# A nanobody against a Bacillaceae phage protein

Target, a phage protein from Bacillaceae or possibly one domain of it: MRATISEEWLQMIDEKIYLDLEIHVINKRLILSEKKGTKGYSKHLESIIKEKIEDRKRVSEFLRKNGIKVDDPIPEDEHFVEYHYSCKVDGGYKEGTMKYWKHALRYSLKKRLGKYFATRE

Starting binder, a nanobody of 121 residues: QVQLQESGGGLVQAGGSLRLSCTYSGQSLKDAFMGWFRQAPGKERETVATIVPDDDEPQYADAVKGRFTISRDNAKDTVYLEMNSLKPEDTAVYYCASLTDPRYNVNSLNWGQGTQVTVSS

Modelled complex:
């Protein structure tokens, strides 16, 4: 049985996963905005993505300092996605997975990003 | 703590209809991610339908699209599953489940006790 990790570590793993997804979503919107030639909206999205990349850098440094690795997602099926992680500890490693319901994940991303898009969306 | 109670199951002939209800208590339904699942004997539990807060597009398993409808009444803290054109292969125990904080993995799902649906040929 794999040992449990602290709530703080789980929260930072979760935050890393969400930041990766948020940056992906913002980048897709930025590409579309640039294709439409909407320069004001493109600058708005650039500001947001820069902030998110800095946040991800801080979270990634926390994970690195604590010996925590989060793998790329593995689709489990059409309704779930799974992220494997490992944590270095005294005498070895602790491993686990973060499994998300895709519908809930999409909704949570919408909620997290809504504060940045409220004036334009 | 969140509690879920299913009702409305029963015996019905093929081609018939049933309406399942899931009462949600302990927290407000309006912020909850909700789903219906089912488990036939000897099979793994599978997703049937899901609905999120502020939902404009519920999600369905392919096997039930066009026949089943998930809905919610936040004033009554109740989620429904309307099942039409029932087939013998829809026979299963139907479970309601919730996820109140989508930042956590699916190990944090809250489950009801289940209600039996039996569709005779």
């Amino acid at each position: 049985m794999r040992a449990t990790i602290s709530e703080e570590w789980l929260q930072m793993i979760d935050e890393k996963i969400y930041l990766d997804l948020e940056i992906h979503v913002i980048n897709k919107r930025l590409i579309l905005s640039e294709k439409k030639g909407t320069k004001g909206y493109s600058k708005h999205l650039e500001s947001i993505i820069k902030e998110k990349i800095e946040d991800r850098k801080r979270v990634s440094e926390f994970l690195r300092k604590n010996g925590i690795k989060v793998d790329d997602p593995i689709p489990e099926d059409e309704h779930f996605v799974e992220y494997h992680y490992s944590c270095k500890v005294d005498g070895g490693y602790k491993e686990g997975t973060m499994k998300y319901w895709k519908h809930a994940l999409r909704y949570s991303l919408k909620k997290r990003l809504g504060k940045y898009f409220a004036t334009r969306e | 703590q969140v509690q879920l109670q299913e009702s409305g199951g029963g015996l019905v002939q093929a081609g018939g209809s049933l309406r399942l209800s899931c009462t949600y208590s302990g927290q407000s339904l309006k912020d909850a991610f909700m789903g219906w699942f089912r488990q036939a004997p000897g099979k793994e539990r599978e997703t049937v339908a899901t609905i999120v807060p502020d939902d404009d597009e519920p999600q369905y398993a392919d096997a039930v699209k066009g026949r089943f409808t998930i809905s919610r009444d936040n004033a009554k803290d109740t989620v429904y599953l309307e099942m039409n054109s029932l087939k013998p292969e829809d026979t299963a125990v139907y479970y309601c489940a919730s996820l109140t904080d989508p930042r956590y993995n699916v190990n944090s799902l809250n489950w009801g006790q289940g209600t039996q649906v039996t569709v005779s040929s």

Residues are numbered sequentially along each chain, without an antibody numbering scheme. The site includes the target's strand residues Phe80, Lys99, Tyr100 and Trp101, its helical residues His103, Ala104 and Tyr107, and its loop residue His79. At the start, the binder's Phe33, Phe37, Thr50, Val106 and Leu109 surround target Trp101, while its CDR2 loop lies against target His103 and Tyr107.

All structures and binding effects here are computed rather than measured, and may be mistaken. Each trial edits the baseline, the best design so far, and is compared with it.

1. The combination p.Val52Asp + p.Arg103Tyr + p.Val106Ala is predicted to boost binding. In CDR2, Asp52 keeps valine's contact with target Tyr107, gives up target His103 and adds a salt bridge to target Lys110. In CDR3, Arg103 pairs with target Asp14 but lies near the similarly charged target Arg112, whereas Tyr103 makes no lasting contact. Ala106 retains valine's packing against target Phe80 and Lys99 through Trp101, and its backbone hydrogen bond to Lys99. Better charge matching may contribute, though no edit is isolated. All three enter the baseline.

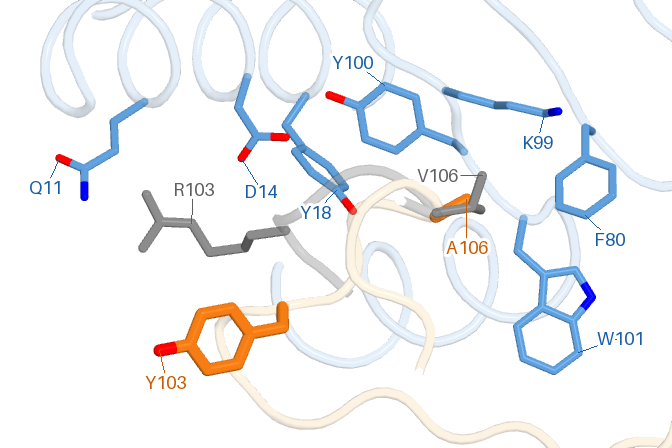
The edits p.Val106Ala and p.Arg103Tyr with target Asp14, Phe80, Lys99 and Trp101, showing old side chains in gray, new ones in orange and target residues in blue. These views use one predicted model apiece and draw its polar contacts as dashes; the text follows the consensus of the predictions, so the two can differ.

2. With p.Asp55Thr + p.Asn107Tyr, the design is expected to be a much weaker binder. In the baseline, Asp55 of CDR2 forms a salt bridge with target Lys110, and Asn107 of CDR3 grazes target Arg2, Thr97 and Lys99. Threonine removes the charge and tyrosine adds bulk. Either could matter, but the variant cannot be placed reliably on the target, so its contacts are unknown. The baseline stands.

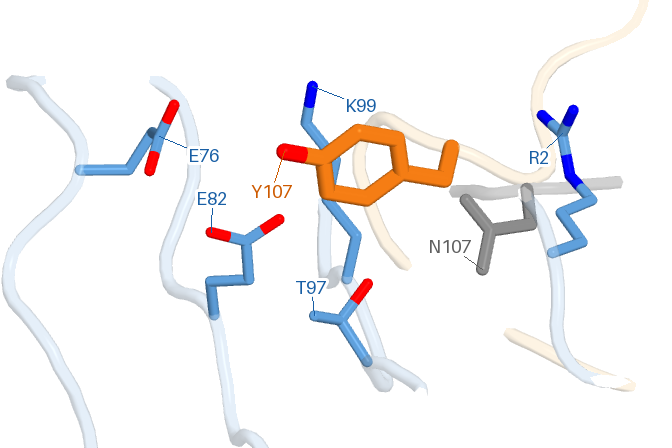
The edit p.Asn107Tyr, overlaid on the baseline pose, near target Arg2, Thr97 and Lys99.

3. The CDR3 edits p.Ala106Pro + p.Asn107Gln are predicted to destabilize the complex. Pro106 touches only target Lys99, losing alanine's packing with the neighboring aromatic residues and its backbone hydrogen bond. Proline has no amide hydrogen and restricts the backbone, which may suit this strand contact poorly. Gln107 also loses asparagine's faint contacts, so the cause may be shared. Neither edit is kept.

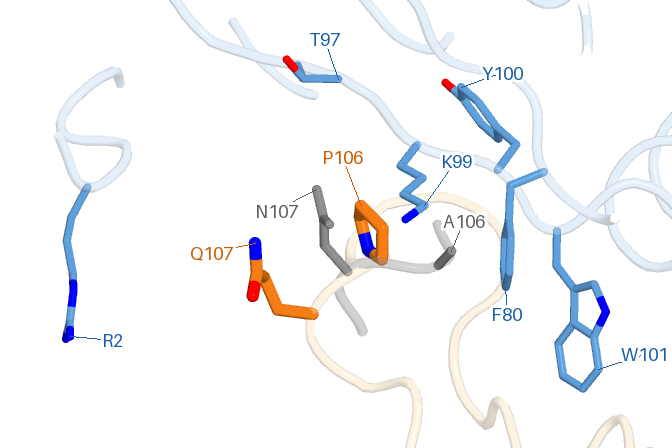
The edits p.Ala106Pro and p.Asn107Gln beside target Phe80, Lys99, Tyr100 and Trp101.

4. The single edit p.Pro53Thr is predicted to diminish binding sharply. Pro53 in CDR2 rests against target Tyr107, and the threonine variant has no dependable pose. Proline plausibly supplies both a nonpolar surface for the aromatic ring and a constraint on the loop's shape. It stays in the baseline.

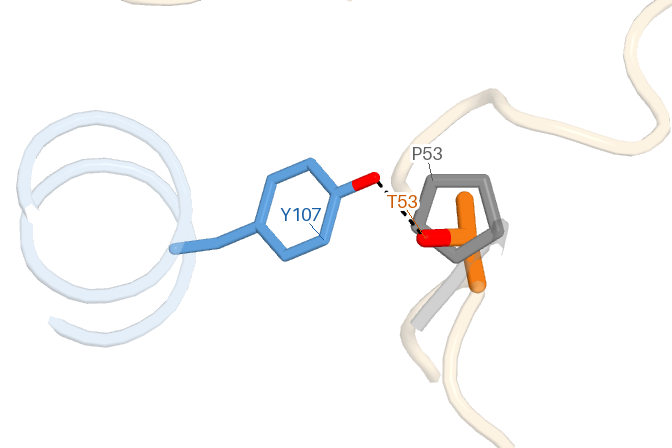
The edit p.Pro53Thr next to target Tyr107.

5. The charge reversal p.Asp55Arg in CDR2 is predicted to be deleterious. The salt bridge to target Lys110 disappears, and arginine finds no stable partner. The binder's Glu46 and Thr47 also lose contacts with target His79, despite new hydrogen bonds to target His103 elsewhere. An acid seems to suit this position near a lysine, consistent with trial 2. Asp55 is retained.

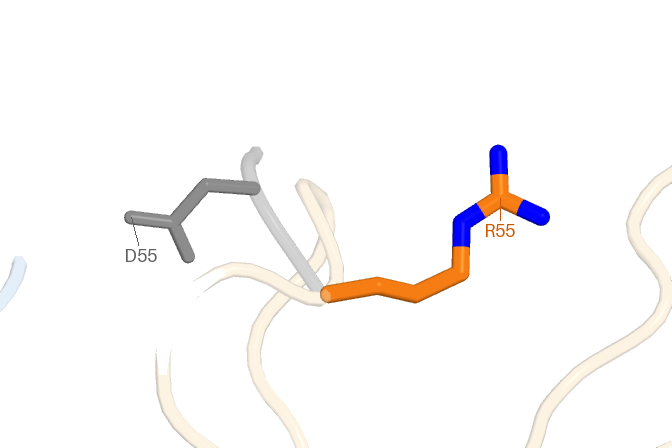
The edit p.Asp55Arg, with the old binder overlaid on the new pose and no target residue near enough to draw.

6. Together, p.Phe33Glu + p.Asp52Val + p.Asn105Glu are predicted to destabilize the complex severely. Phe33 in CDR1 ordinarily contacts target Trp101, His103, Ala104 and Tyr107. The other edits remove the acid that pairs with target Lys110 from CDR2 and add one in CDR3, where Asn105 skims target Met98 and Lys99. No trustworthy pose emerges. A charge in the aromatic cluster is a likely liability, but its effect cannot be separated from the others. The baseline is unchanged.

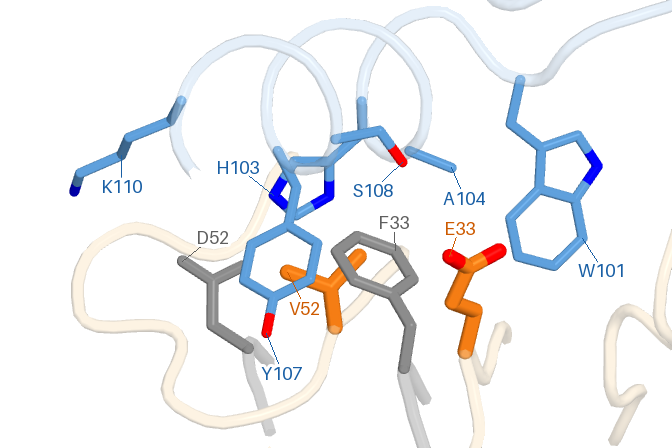
The edits p.Phe33Glu and p.Asp52Val with target Trp101, His103, Tyr107 and Lys110.

7. A design carrying p.Glu57Tyr + p.Ala106Ile is expected to be a weaker binder. Position 57 in CDR2 trades a salt bridge with target Lys110 for a glancing contact with target His103. In CDR3, Ile106 holds target Phe80 and Lys99, including the backbone hydrogen bond, but loses target Tyr100 and Trp101. The larger side chain thus reaches less of the site. Lost charge or poorer fit could explain the result, and both edits are dropped.

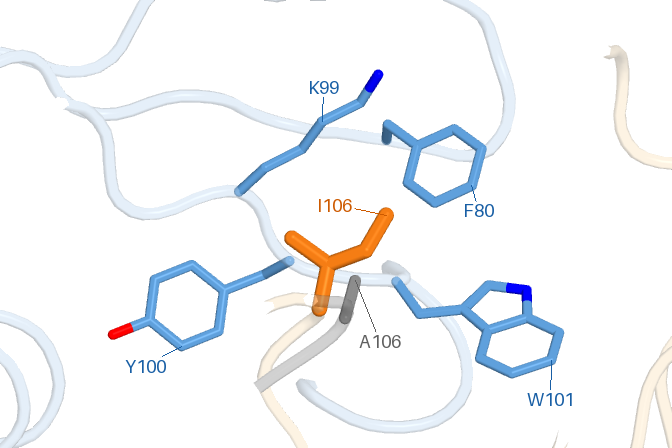
The edit p.Ala106Ile beside target Phe80, Lys99, Tyr100 and Trp101.

8. The CDR3 edits p.Leu99Tyr + p.Leu109Ile are predicted to stabilize the complex. Where Leu99 touches only target Trp101, tyrosine also reaches target Tyr100 and Ala104. Ile109 keeps leucine's contacts with target Phe80 and Trp101. The pose shifts: binder Pro102 meets target Met98, and binder Ala106 loses its backbone hydrogen bond to target Lys99, which therefore appears dispensable. Broader aromatic packing is a plausible source of the gain, although the edits are tested as a pair. Both join the baseline.

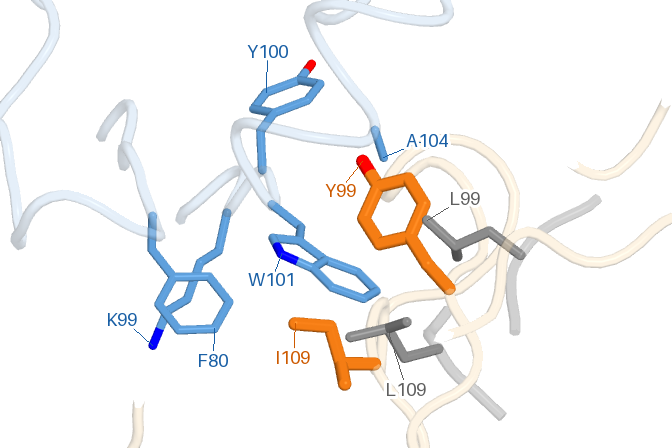
The edits p.Leu99Tyr and p.Leu109Ile with target Phe80, Tyr100, Trp101 and Ala104.

9. On its own, p.Tyr103Val in CDR3 is predicted to be beneficial. In the shifted pose, Tyr103 lies against the target's helical Leu10, Gln11 and Asp14, and both packs against and hydrogen-bonds to target Glu7. Valine gives up Glu7 but keeps the rest. Binder Tyr104 now contacts Glu7, and binder Asp52 gains a hydrogen bond to target His103. A compact nonpolar side chain may let the loop settle better against the helix. Val103 is carried forward.

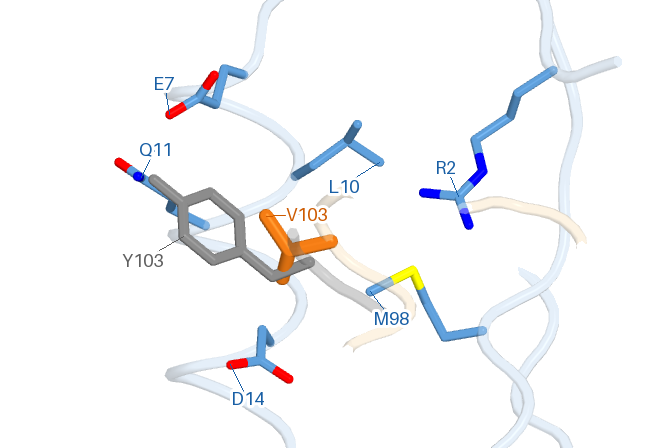
The edit p.Tyr103Val against target Glu7, Leu10, Gln11 and Asp14.

10. In CDR3, p.Tyr104Phe + p.Asn105Arg + p.Ser108Ala are predicted to diminish binding greatly. Phe104 loses tyrosine's hydrogen bond to target Gln11 and only brushes target Glu7. Ala108 loses serine's hydrogen bond to the backbone of target Lys99. Arg105 has no persistent contact, where asparagine lightly touches target Arg2. Removing the hydroxyl groups probably costs useful polar anchors, though no edit's share is established. None is adopted.

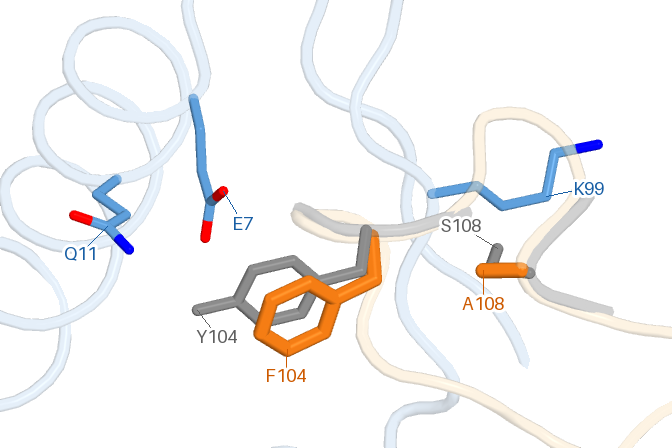
The edits p.Tyr104Phe and p.Ser108Ala with target Glu7, Gln11 and Lys99.

11. The CDR3 pair p.Tyr99Leu + p.Asn105Arg is predicted to be deleterious. Leu99 contacts target Trp101 but no longer target Tyr100 or Ala104. The pose moves, and Arg105 leaves asparagine's marginal contact with target Arg2 to form salt bridges with target Glu7 and Asp14 and to touch target Met98. These charge pairs apparently fail to offset the reduced packing and other rearrangements. The baseline stands.

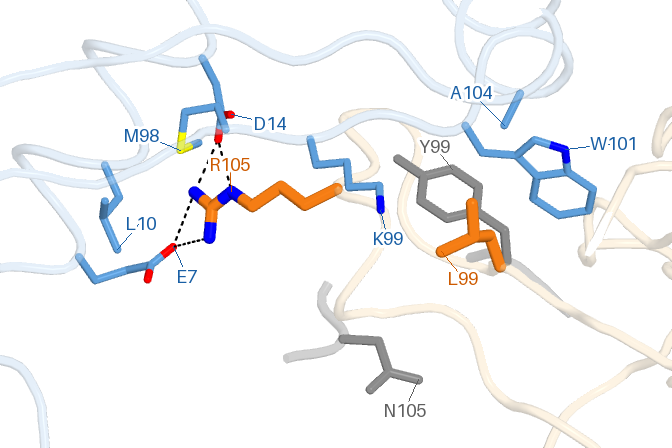
The edits p.Asn105Arg and p.Tyr99Leu, with the old binder overlaid on the new pose, near target Glu7, Asp14, Met98 and Trp101.

12. With p.Asp55Gly + p.Tyr99Leu + p.Val103Tyr, a far weaker binder is expected. In CDR2, Asp55 by now only grazes target Tyr107, and glycine loses even that. In CDR3, Leu99 again reaches only target Trp101, while Tyr103 replaces valine's packing with faint contacts to target Glu7, Gln11 and Asp14. The pose shifts as well. Weaker CDR3 packing fits trials 8 and 9, though glycine may also loosen CDR2. The edits are discarded.

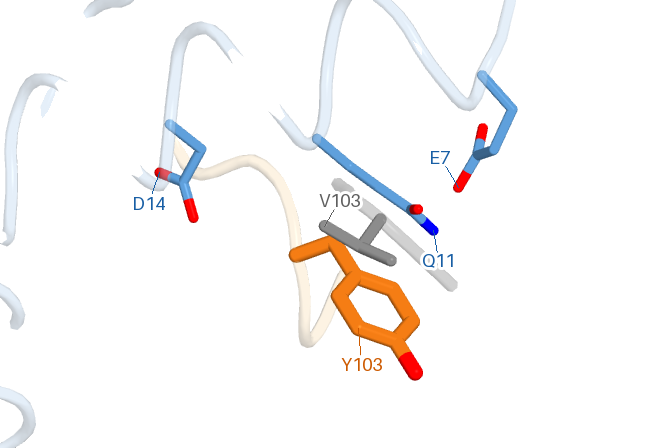
The edit p.Val103Tyr, with the old binder overlaid on the new pose, beside target Glu7, Gln11 and Asp14.

13. The neighboring CDR3 edits p.Val103Ile + p.Tyr104His are predicted to destabilize the complex. Ile103 preserves valine's packing and adds a backbone hydrogen bond to target Arg2. His104 hydrogen-bonds to target Glu7 but loses tyrosine's packing there and its bond to target Gln11. As in trial 10, the loss of Tyr104 is suspect, but isoleucine's extra bulk could also contribute. Neither edit is retained.

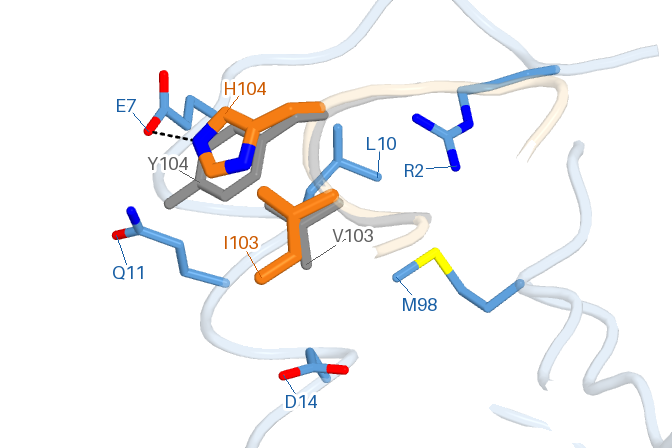
The edits p.Val103Ile and p.Tyr104His with target Arg2, Glu7, Leu10, Gln11 and Asp14.

14. Alone, p.Asn105Arg in CDR3 is predicted to diminish binding. Like asparagine, arginine merely brushes target Arg2, and the salt bridges of trial 11 are absent. Binder Tyr104 loses its hydrogen bond to target Gln11, suggesting an indirect cost. This edit may therefore account for part of the predicted losses in trials 10 and 11. Asn105 stays.

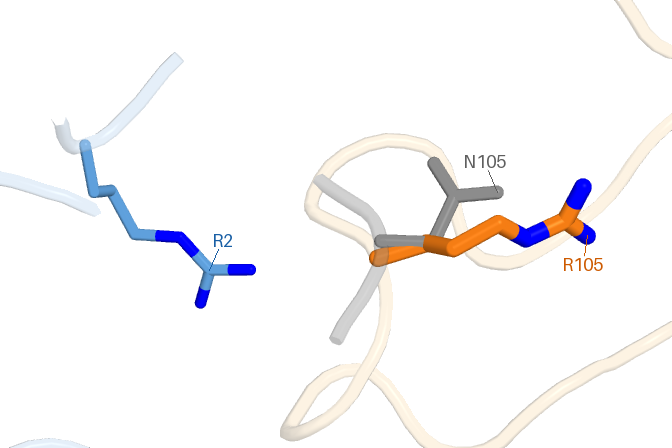
The edit p.Asn105Arg near target Arg2.

15. The conservative edit p.Asp54Glu in CDR2 is predicted to be strongly deleterious. Aspartate has only marginal contact with target Tyr107, whereas glutamate packs against it and forms a salt bridge with target Lys111. These contacts do not explain the result. Aspartate may help shape the loop, but that is conjecture. The edit is not kept.

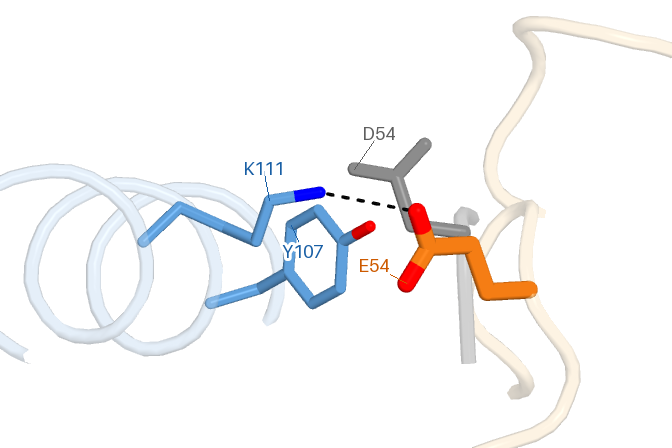
The edit p.Asp54Glu, with the old binder overlaid on the new pose, near target Tyr107 and Lys111.

The best design overall is the one from trial 9, carrying p.Val52Asp + p.Leu99Tyr + p.Arg103Val + p.Val106Ala + p.Leu109Ile. It is expected to be a much stronger binder than the starting nanobody, and its interface is modelled with confidence.

Final binder: QVQLQESGGGLVQAGGSLRLSCTYSGQSLKDAFMGWFRQAPGKERETVATIDPDDDEPQYADAVKGRFTISRDNAKDTVYLEMNSLKPEDTAVYYCASYTDPVYNANSINWGQGTQVTVSS

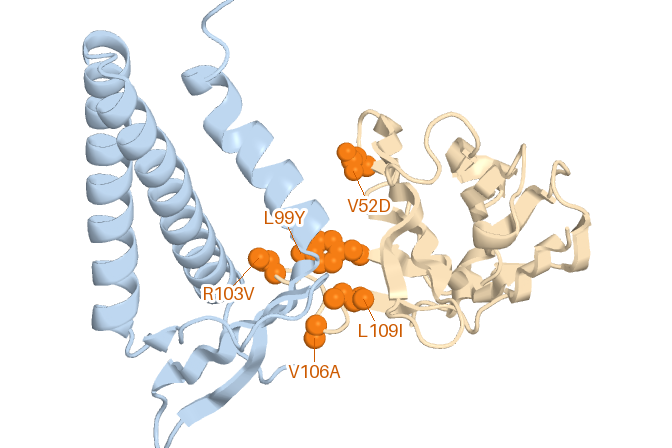
The whole final complex, with the target in pale blue, the binder in pale orange and side chains that differ from the start as orange spheres.

The predictions favor a binder that covers target Trp101 and its neighbors with aromatic side chains, here Phe33, Phe37 and Tyr99, with nonpolar Ile109 against target Phe80. In CDR2, they favor Pro53 beside target Tyr107, Asp52 bonded to target His103, and the original acids at 54, 55 and 57, a stretch that faces target Lys110 and Lys111. In CDR3, compact Val103 suits the target helix around Leu10, the hydroxyls of Tyr104 and Ser108 appear useful for bonding to target Gln11 and the Lys99 backbone, and small Ala106 is accommodated.

They disfavor threonine at binder position 53, glutamate at 54, and arginine at 55 or 105. Combined edits also caution against a charge at 33 and proline or isoleucine at 106. A new salt bridge is no assurance of stronger predicted binding, since designs that gain one can still fare worse.